The target is the U8 snoRNA-decapping enzyme from Mizuhopecten yessoensis.

Target sequence: MSETGWGQLAPYENYGRVDDRKEDFLVISYNEATSEKYATHKHASHTMLLARDPRVLWDLYPSRAAILMQMRFDGVIGFPGGLVDPGEDPVEAANREMVEEVGLDLTKHSISKDNHITSFFNARKSLVLHFFGLEVTLGEFCDIERRNLQAPDYGSEVLFYYSIHQDI

Starting minibinder: GFFSIELSEEDMKRFLSLLDGDFENEEDAADAFFALEDLLNAAFEKVRKKYPDGNYTLEVDIFIDKDGKAKLQIEVYR

Folding the sequences together gives this model.
Amino acid sequence: MSETGWGQLAPYENYGRVDDRKEDFLVISYNEATSEKYATHKHASHTMLLARDPRVLWDLYPSRAAILMQMRFDGVIGFPGGLVDPGEDPVEAANREMVEEVGLDLTKHSISKDNHITSFFNARKSLVLHFFGLEVTLGEFCDIERRNLQAPDYGSEVLFYYSIHQDI
Amino acid sequence: GFFSIELSEEDMKRFLSLLDGDFENEEDAADAFFALEDLLNAAFEKVRKKYPDGNYTLEVDIFIDKDGKAKLQIEVYR
């Protein structure tokens, strides 16, 4: 397969998400996003689950971290998450989605407001999005991955991860 | 069975900042999340074309190679 055209990352619209262009979102603080101003909008919460990974990739490249990404039923890869339910705040939704989608054990790790990274409003979609980061141990990350590979509905949501490494 | 692509230095900096939580502002953080999703979905489109059924496992690695070039590599296991 030719890799022509992949060596340069372009603005968001060039990768097939034309509706989620940078110009279509407005970054807002978590406090503003959860204020009365946005109370009637749809909200969604997504989480970057990461683990520091001290291993060496292919015996050559020091690993830095592993991150969980998920392929949805519609074939789109993204961070685990979904819509905030009525009566739920974005932190509660983030925790619920992590339990439901990846089997996070809330007695070991949970998401709080301190895990919030960014929120933004997409006026065209009338949607507020919230992103959280949750660091777990590599052992816990591997346990999550293992459990999801054994799930009865494996194949409708593909659990995978990637590492970002820096060569010295 | 895999392929790799060279990443821009800017996108590699975004991805490293994402892992470290080190952004000048929340807009840069949002840009990093979008850039990563866009990159992976574009790369995965190539995988879907080659392997149209949905029964495979992906390993994706983003790294800086020995020549100092940022790379994304996808390995497909069936």

All structures and outcomes here are computed predictions from modeled interfaces, not measurements.

## Variant 1: Along the second helix

What do Asp31Val, Phe44Leu and Lys46Phe do in the binder's second helix? Asp31 forms a salt bridge with the target's Lys22, while Phe44 and Lys46 rest against the target's Ile77 and Met1, respectively.

Result: Predicted binding is about the same, so the starting design stays. Val31 meets the target's Val18, Leu44 its Met71 and Ile77, and Phe46 its Trp6 and Leu9. These hydrophobic contacts may offset the lost salt bridge.

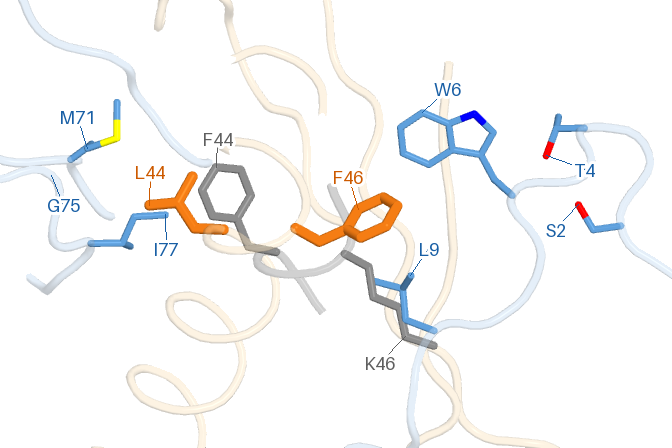
Phe44Leu and Lys46Phe near the target's Trp6, Leu9, Met71 and Ile77, with old side chains gray, new ones orange and target residues blue. Only one of the repeated predictions is pictured each time, with dashes for its possible hydrogen bonds; the discussion ignores those that don't recur across predictions.

## Variant 2: Neighboring leucines

How does the binder take Leu18Glu, Leu19Tyr and Gly54Gln? In its first helix, Leu18 touches the target's Met48. Leu19 lies against the target's Ala65, Ile67 and Ile164 and makes a backbone hydrogen bond to Arg52. Gly54, in a loop, has no lasting contact.

Result: The variant comes out far behind in the prediction and is dropped. No reliable pose emerges, but a charge and a bulky ring plausibly fit this hydrophobic patch poorly.

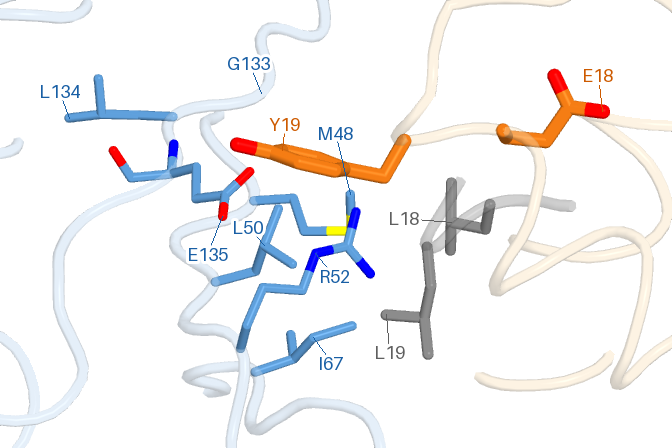
Leu18Glu and Leu19Tyr overlaid on the earlier design's pose, near the target's Met48, Leu50, Arg52 and Ile67.

## Variant 3: First strand and first helix

What about Glu6His, Asp11Phe and Leu19Lys? Glu6, on the binder's first strand, grazes the target's Gly7 and Gln8. Asp11, in the first helix, has no steady partner, and Leu19 occupies the same hydrophobic patch.

Result: This one is predicted to bind worse and is set aside. Its pose is uncertain too. Lys19 may put a positive charge among nonpolar residues and near the target's Arg52, though it is not tested alone.

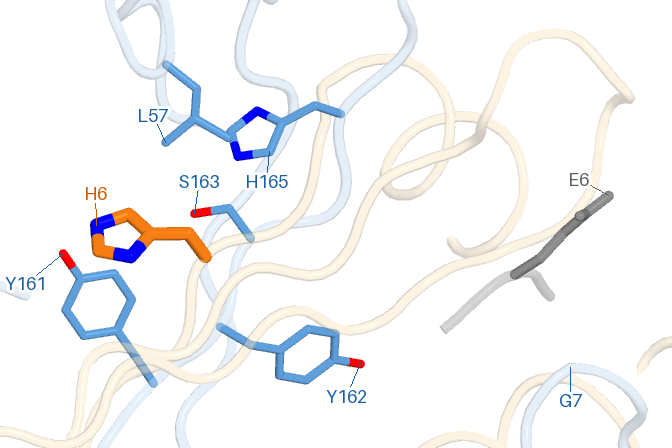
Glu6His overlaid on the earlier design's pose, with the target's Gly7, Leu57 and Tyr162.

## Variant 4: An amide and a hydroxyl

Do Asp38Asn and Phe63Tyr make a difference? The binder's Asp38, in the second helix, touches the target's Tyr15 and pairs with Arg17. Phe63, on the second strand, contacts the target's Leu57, Trp58, Tyr61 and His165.

Result: The pair is expected to enhance affinity, and this becomes the best design so far. Asn38 loses the salt bridge and just brushes the target's Gly16. Tyr63 keeps all but His165, and the binder's Leu40 gains the target's Ile77. These contacts do not readily explain the gain.

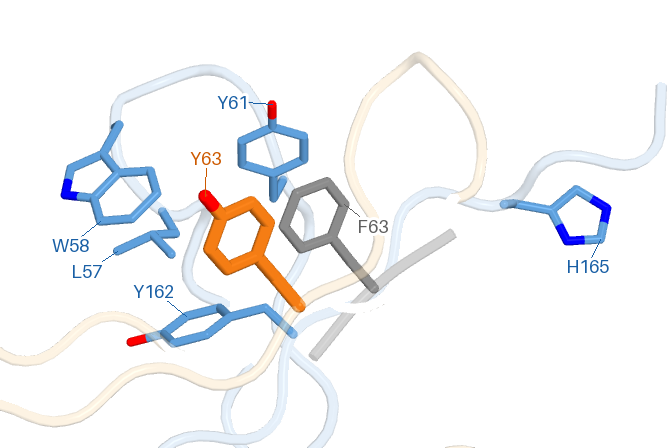
Phe63Tyr beside the target's Leu57, Trp58, Tyr61 and His165.

## Variant 5: Two phenylalanines

What follows from Phe2Tyr and Phe34Gln? Near the binder's N-terminus, Phe2 skims the target's Trp6. Phe34, in the second helix, sits against the target's Phe25 and Phe120.

Result: Predicted binding is weaker, and neither change is kept. Tyr2 reaches the target's Thr4, while Gln34 retains Phe25 but loses Phe120. A polar amide is probably a poor partner for those aromatic rings.

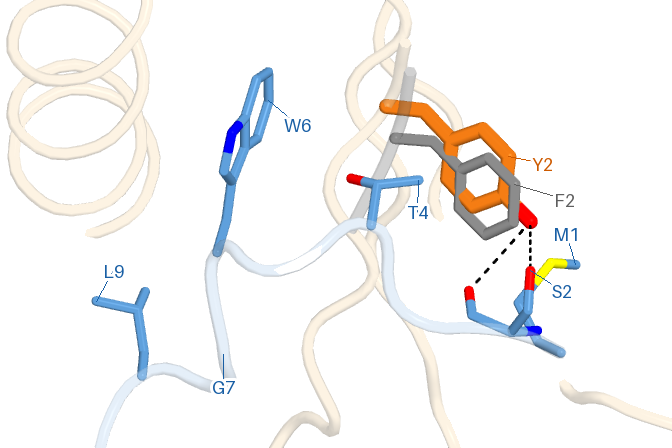
Phe2Tyr among the target's Met1, Thr4 and Trp6.

## Variant 6: Methionine and leucine

How do Leu36Met and Lys46Leu play out in the binder's second helix? Leu36 nestles against the target's Met69 and Phe79, and Lys46 now only grazes its Trp6.

Result: Together they are expected to hurt, so both are left out. Met36 keeps the same partners and Leu46 finds the target's Leu9. However, the binder shifts, losing its Leu19 hydrogen bond to the target's Arg52 and its Asp61 contacts with Leu57 and Trp58. The rearrangement may matter more than either side chain.

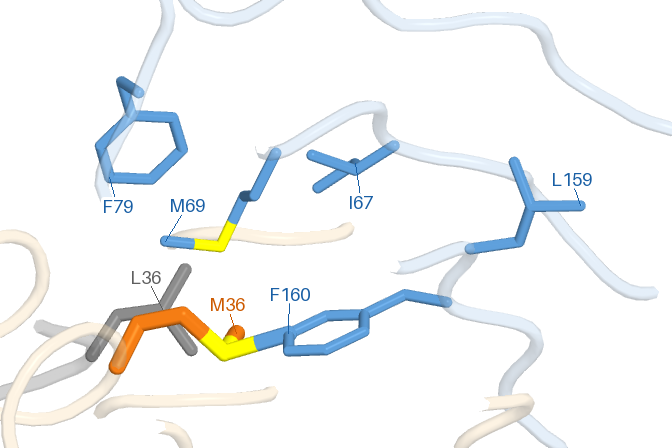
Leu36Met next to the target's Met69 and Phe79.

## Variant 7: Two strands and a helix

Where do Glu6Thr, Leu19Val and Gln73Arg lead? The binder's Glu6 has no steady contact. Leu19 touches the target's Leu50 and Ala65 and hydrogen-bonds to Arg52. Gln73, on the third strand, leans on the target's Trp58.

Result: The variant comes out ahead in the prediction, and all three changes carry forward. The pose moves, Thr6 remains unengaged, and Arg73 stays on Trp58. Val19 keeps leucine's contacts and adds the target's Arg64. A compact hydrophobe may suit this spot better than tyrosine or lysine, and arginine stacks well on tryptophan, but neither effect is isolated.

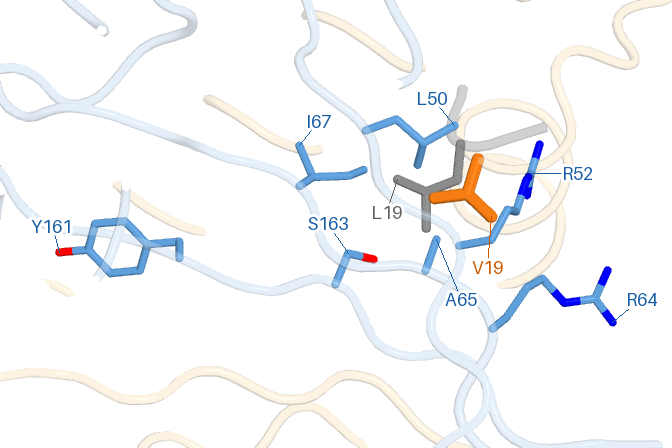
Leu19Val near the target's Leu50, Arg52, Arg64 and Ala65.

## Variant 8: Two rings and a charge reversal

What happens with Ile5Phe, Lys46Glu and Asp61Tyr? The binder's Ile5, on the first strand, touches the target's Trp6. Lys46 contacts the target's Trp6 and Leu9 and hydrogen-bonds to the Trp6 backbone. Asp61, on the second strand, lies against the target's Leu57 and Trp58.

Result: Predicted binding is stronger, making this the best design so far. Phe5 meets Leu9, Glu46 has no lasting contact, and Tyr61 keeps aspartate's partners. An aromatic ring likely matches that leucine and tryptophan better than a carboxylate does.

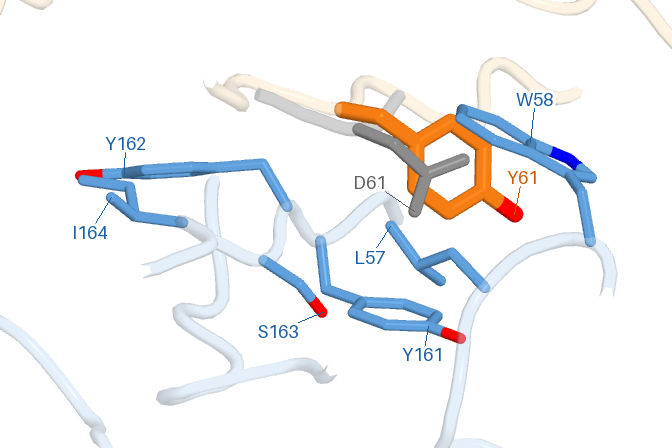
Asp61Tyr alongside the target's Leu57, Trp58 and Tyr162.

## Variant 9: Positions 39 and 62

How do Leu39Tyr and Ile62Met fare? Leu39, in the binder's second helix, contacts the target's Leu9, Tyr12 and Tyr15. Ile62, on the second strand, touches the target's Tyr162 and pairs backbones with Ser163 and Ile164.

Result: The changes are expected to reduce affinity and are not adopted. Tyr39 adds the target's Ala10 and Pro11, including a hydrogen bond to the Ala10 backbone, while Met62 pairs with Tyr161 and Ser163. Elsewhere, the binder's Asp11 loses its hydrogen bond to the target's Tyr12. Extra contacts need not improve a prediction, and the cause here is unclear.

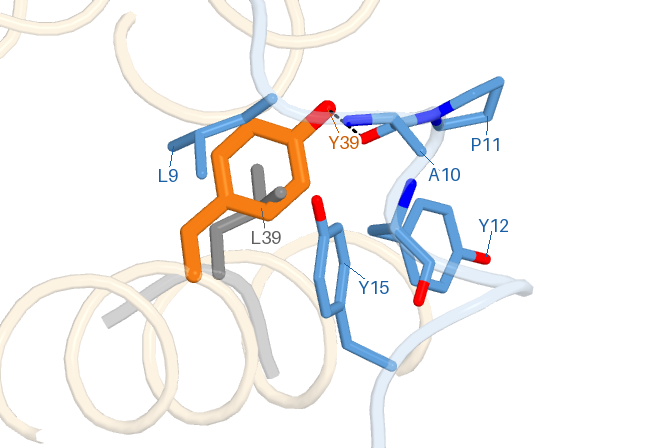
Leu39Tyr with the target's Leu9, Ala10, Pro11, Tyr12 and Tyr15.

## Variant 10: Tryptophan and threonine

What do Leu18Trp and Asp31Thr bring? The binder's Leu18 rests on the target's Met48. Asp31 hydrogen-bonds to the target's Tyr12 and forms a salt bridge with Lys22.

Result: The variant is predicted to bind much worse and is discarded. Trp18 reaches the target's Phe79 as well as Met48, while Thr31 touches Tyr12 but loses both polar links. Valine at 31 was tolerated earlier, which points toward crowding by tryptophan, although Asp31 may matter more in this pose.

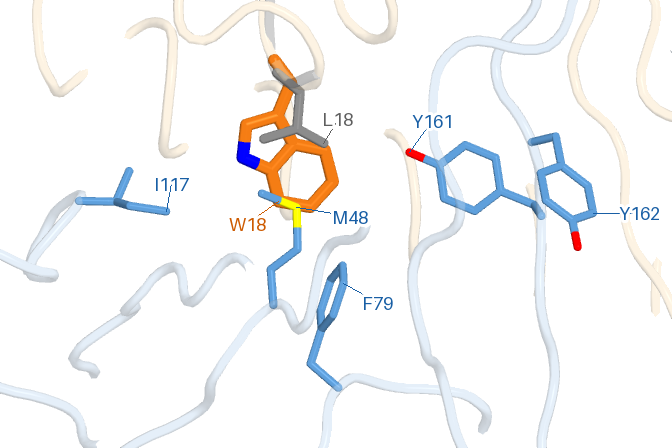
Leu18Trp by the target's Met48, Phe79 and Ile117.

## Variant 11: Two serines and a leucine

Do Ser4Ile, Ser8Pro and Leu16Glu matter? The binder's Ser4 and Ser8, in the first strand and the following loop, lightly touch the target's N-terminal stretch. Leu16, in the first helix, contacts the target's Arg64 and Ile164.

Result: The prediction is essentially level, so nothing carries forward. Ile4 touches the target's Glu3 and pairs backbones with Trp6, and Pro8 meets Leu9 and Ala10. Glu16 merely brushes the target's Gln166. Gains and losses may cancel.

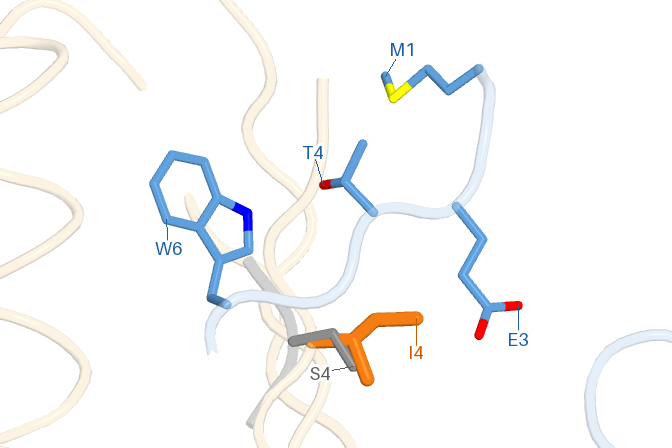
Ser4Ile near the target's Met1, Glu3, Thr4 and Trp6.

## Variant 12: Three in a row

What about Arg14Leu, Phe15Ile and Leu16Glu in the binder's first helix? Arg14 touches the target's Tyr12 and pairs with Glu13. Phe15 grazes the target's Ile164, and Leu16 contacts Arg64 and Ile164.

Result: Expected affinity hardly moves, and the best design so far stands. Leu14 loses contact, Ile15 skims the target's Phe160 and Tyr162, and Glu16 hydrogen-bonds to Tyr162. That bond might compensate for the salt bridge, or these positions may contribute little.

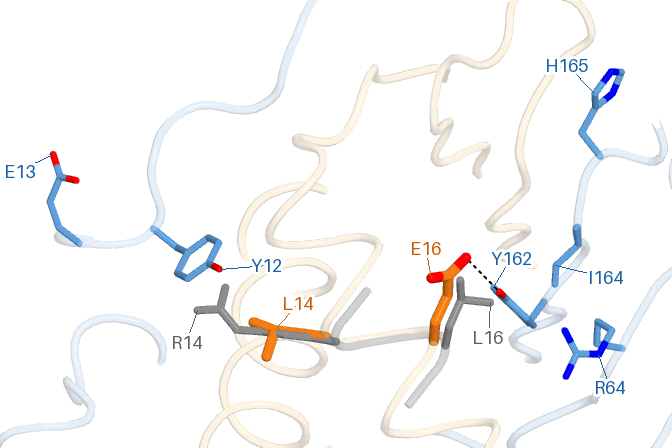
Arg14Leu and Leu16Glu with the target's Tyr12, Glu13, Arg64 and Tyr162.

## Variant 13: The N-terminus

How do Phe2Lys and Ser4Ile affect the binder's first strand? Phe2 makes a backbone hydrogen bond to the target's Thr4, and Ser4 lightly contacts the target from Thr4 to Gly7.

Result: Predicted binding is similar, and the changes are passed over. Lys2 has no steady partner and Ile4 just reaches the target's Gly7, suggesting that these side chains matter little.

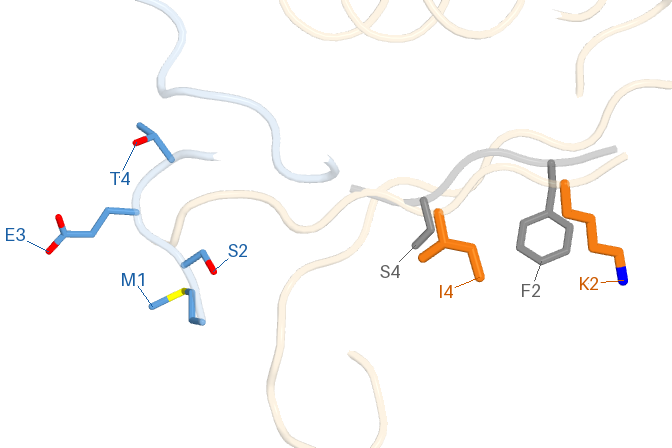
Phe2Lys and Ser4Ile beside the target's Met1, Ser2, Glu3 and Thr4.

## Variant 14: One change in each helix

What happens when Phe15Ile joins Leu36Met? The binder's Phe15 grazes the target's Ile164, and Leu36 contacts its Met69, Phe79 and Tyr162.

Result: The combination is expected to help and becomes the best design so far. Ile15 has no lasting contact, and Met36 keeps Met69 and Phe79. The binder's Leu18 gains the target's Phe131, while its Phe33 trades Met48 and Ile117 for Phe120. Both changes appeared earlier in variants with no predicted gain, so any benefit from this repacking seems to depend on context.

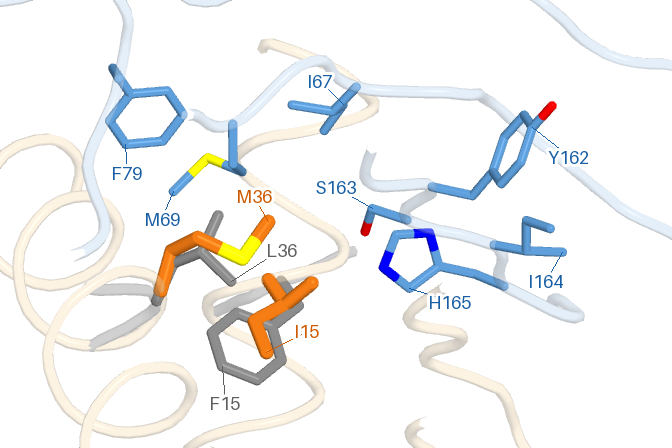
Phe15Ile and Leu36Met near the target's Met69, Phe79, Tyr162 and Ile164.

## Variant 15: Moving a ring

How do Phe34Ile and Leu58Phe work together? The binder's Phe34 touches the target's Tyr12, Lys22, Phe25 and Phe120. Leu58, on the second strand, contacts the target's Leu159.

Result: The variant is predicted to bind about as well and is not retained. The pose shifts, and Phe58 meets the target's Met71. Unlike glutamine earlier, Ile34 holds both Phe25 and Phe120, suggesting that hydrophobic character counts here.

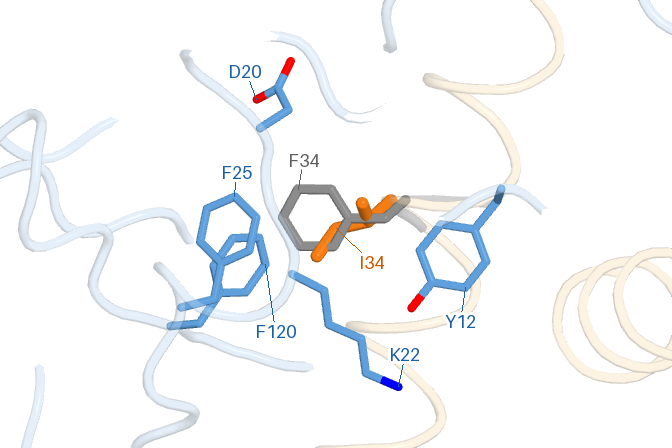
Phe34Ile among the target's Tyr12, Lys22, Phe25 and Phe120.

## Variant 16: The second strand

And Leu58Phe with Ile62Met? The binder's Leu58 touches the target's Leu159, while Ile62 now only skims Tyr162, Ser163 and Ile164.

Result: This pairing comes out ahead in the prediction, and both changes stay. Phe58 again meets the target's Met71, and Met62 has no steady contact. The binder's Phe2 gains backbone hydrogen bonds to the target's Ser2 and Gly5, though nearby contacts with Trp6 are lost. A ring against methionine is plausibly favorable, but neither change brought a predicted gain in its earlier combination.

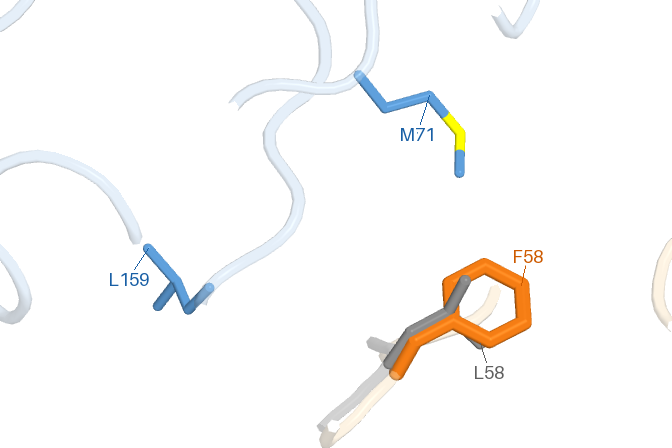
Leu58Phe with the target's Met71 and Leu159.

## Variant 17: Around the target's Phe79

What do Phe5Tyr, Phe33Glu and Glu37Asp do? The binder's Phe5 touches the target's Gly7 and Leu9. In the second helix, Phe33 sits among the target's Phe79, Phe120 and Phe131, and Glu37 contacts Gly78 and hydrogen-bonds to the Phe79 backbone.

Result: Predicted binding is weaker, so the changes are dropped. Tyr5 keeps only Leu9, Glu33 loses Phe120, and Asp37 loses Gly78 and the hydrogen bond. A charge probably suits the aromatic cluster poorly, and aspartate may be too short to reach the backbone.

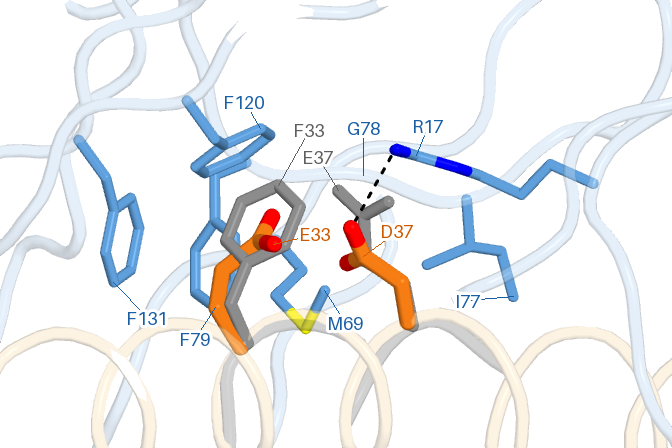
Phe33Glu and Glu37Asp near the target's Gly78, Phe79, Phe120 and Phe131.

## What the predictions favor

Variant 16 is the overall best, predicted to bind far better than the starting design.

Final sequence: GFFSFTLSEEDMKRILSLVDGDFENEEDAADAFFAMENLLNAAFEEVRKKYPDGNYTFEVYMYIDKDGKAKLRIEVYR

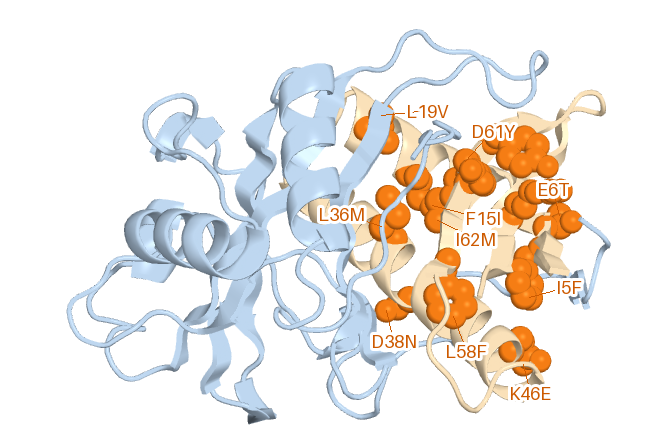
The final complex, with the target pale blue, the binder pale orange and side chains that differ from the start as orange spheres.

Since changes always came in groups, preferences at single positions are inferences. The predictions favor a hydrophobic face on the binder's second helix: Phe33 among the target's Phe79, Phe120 and Phe131, a hydrophobe at 34 against Phe25 and Phe120, and Met36 or Leu36 on Met69 and Phe79. In the first helix, they favor modest aliphatic side chains, with Leu18 on the target's Met48 and Val19 near its Arg52.

On the strands, the favored design places Tyr61, Tyr63 and Arg73 around the target's Trp58, Phe58 on its Met71 and Phe5 on its Leu9. The first strand also pairs with the target's N-terminal backbone. Polar support comes from the binder's Asp20 with the target's Arg52 and Arg64, Asp31 with its Tyr12 and Lys22, and Glu37 with its Phe79 backbone.

Binder positions 4, 8, 14 and 16 appear tolerant. The predictions argue against charges or large rings at 18 and 19, polar replacements at 33 and 34, and shortening Glu37.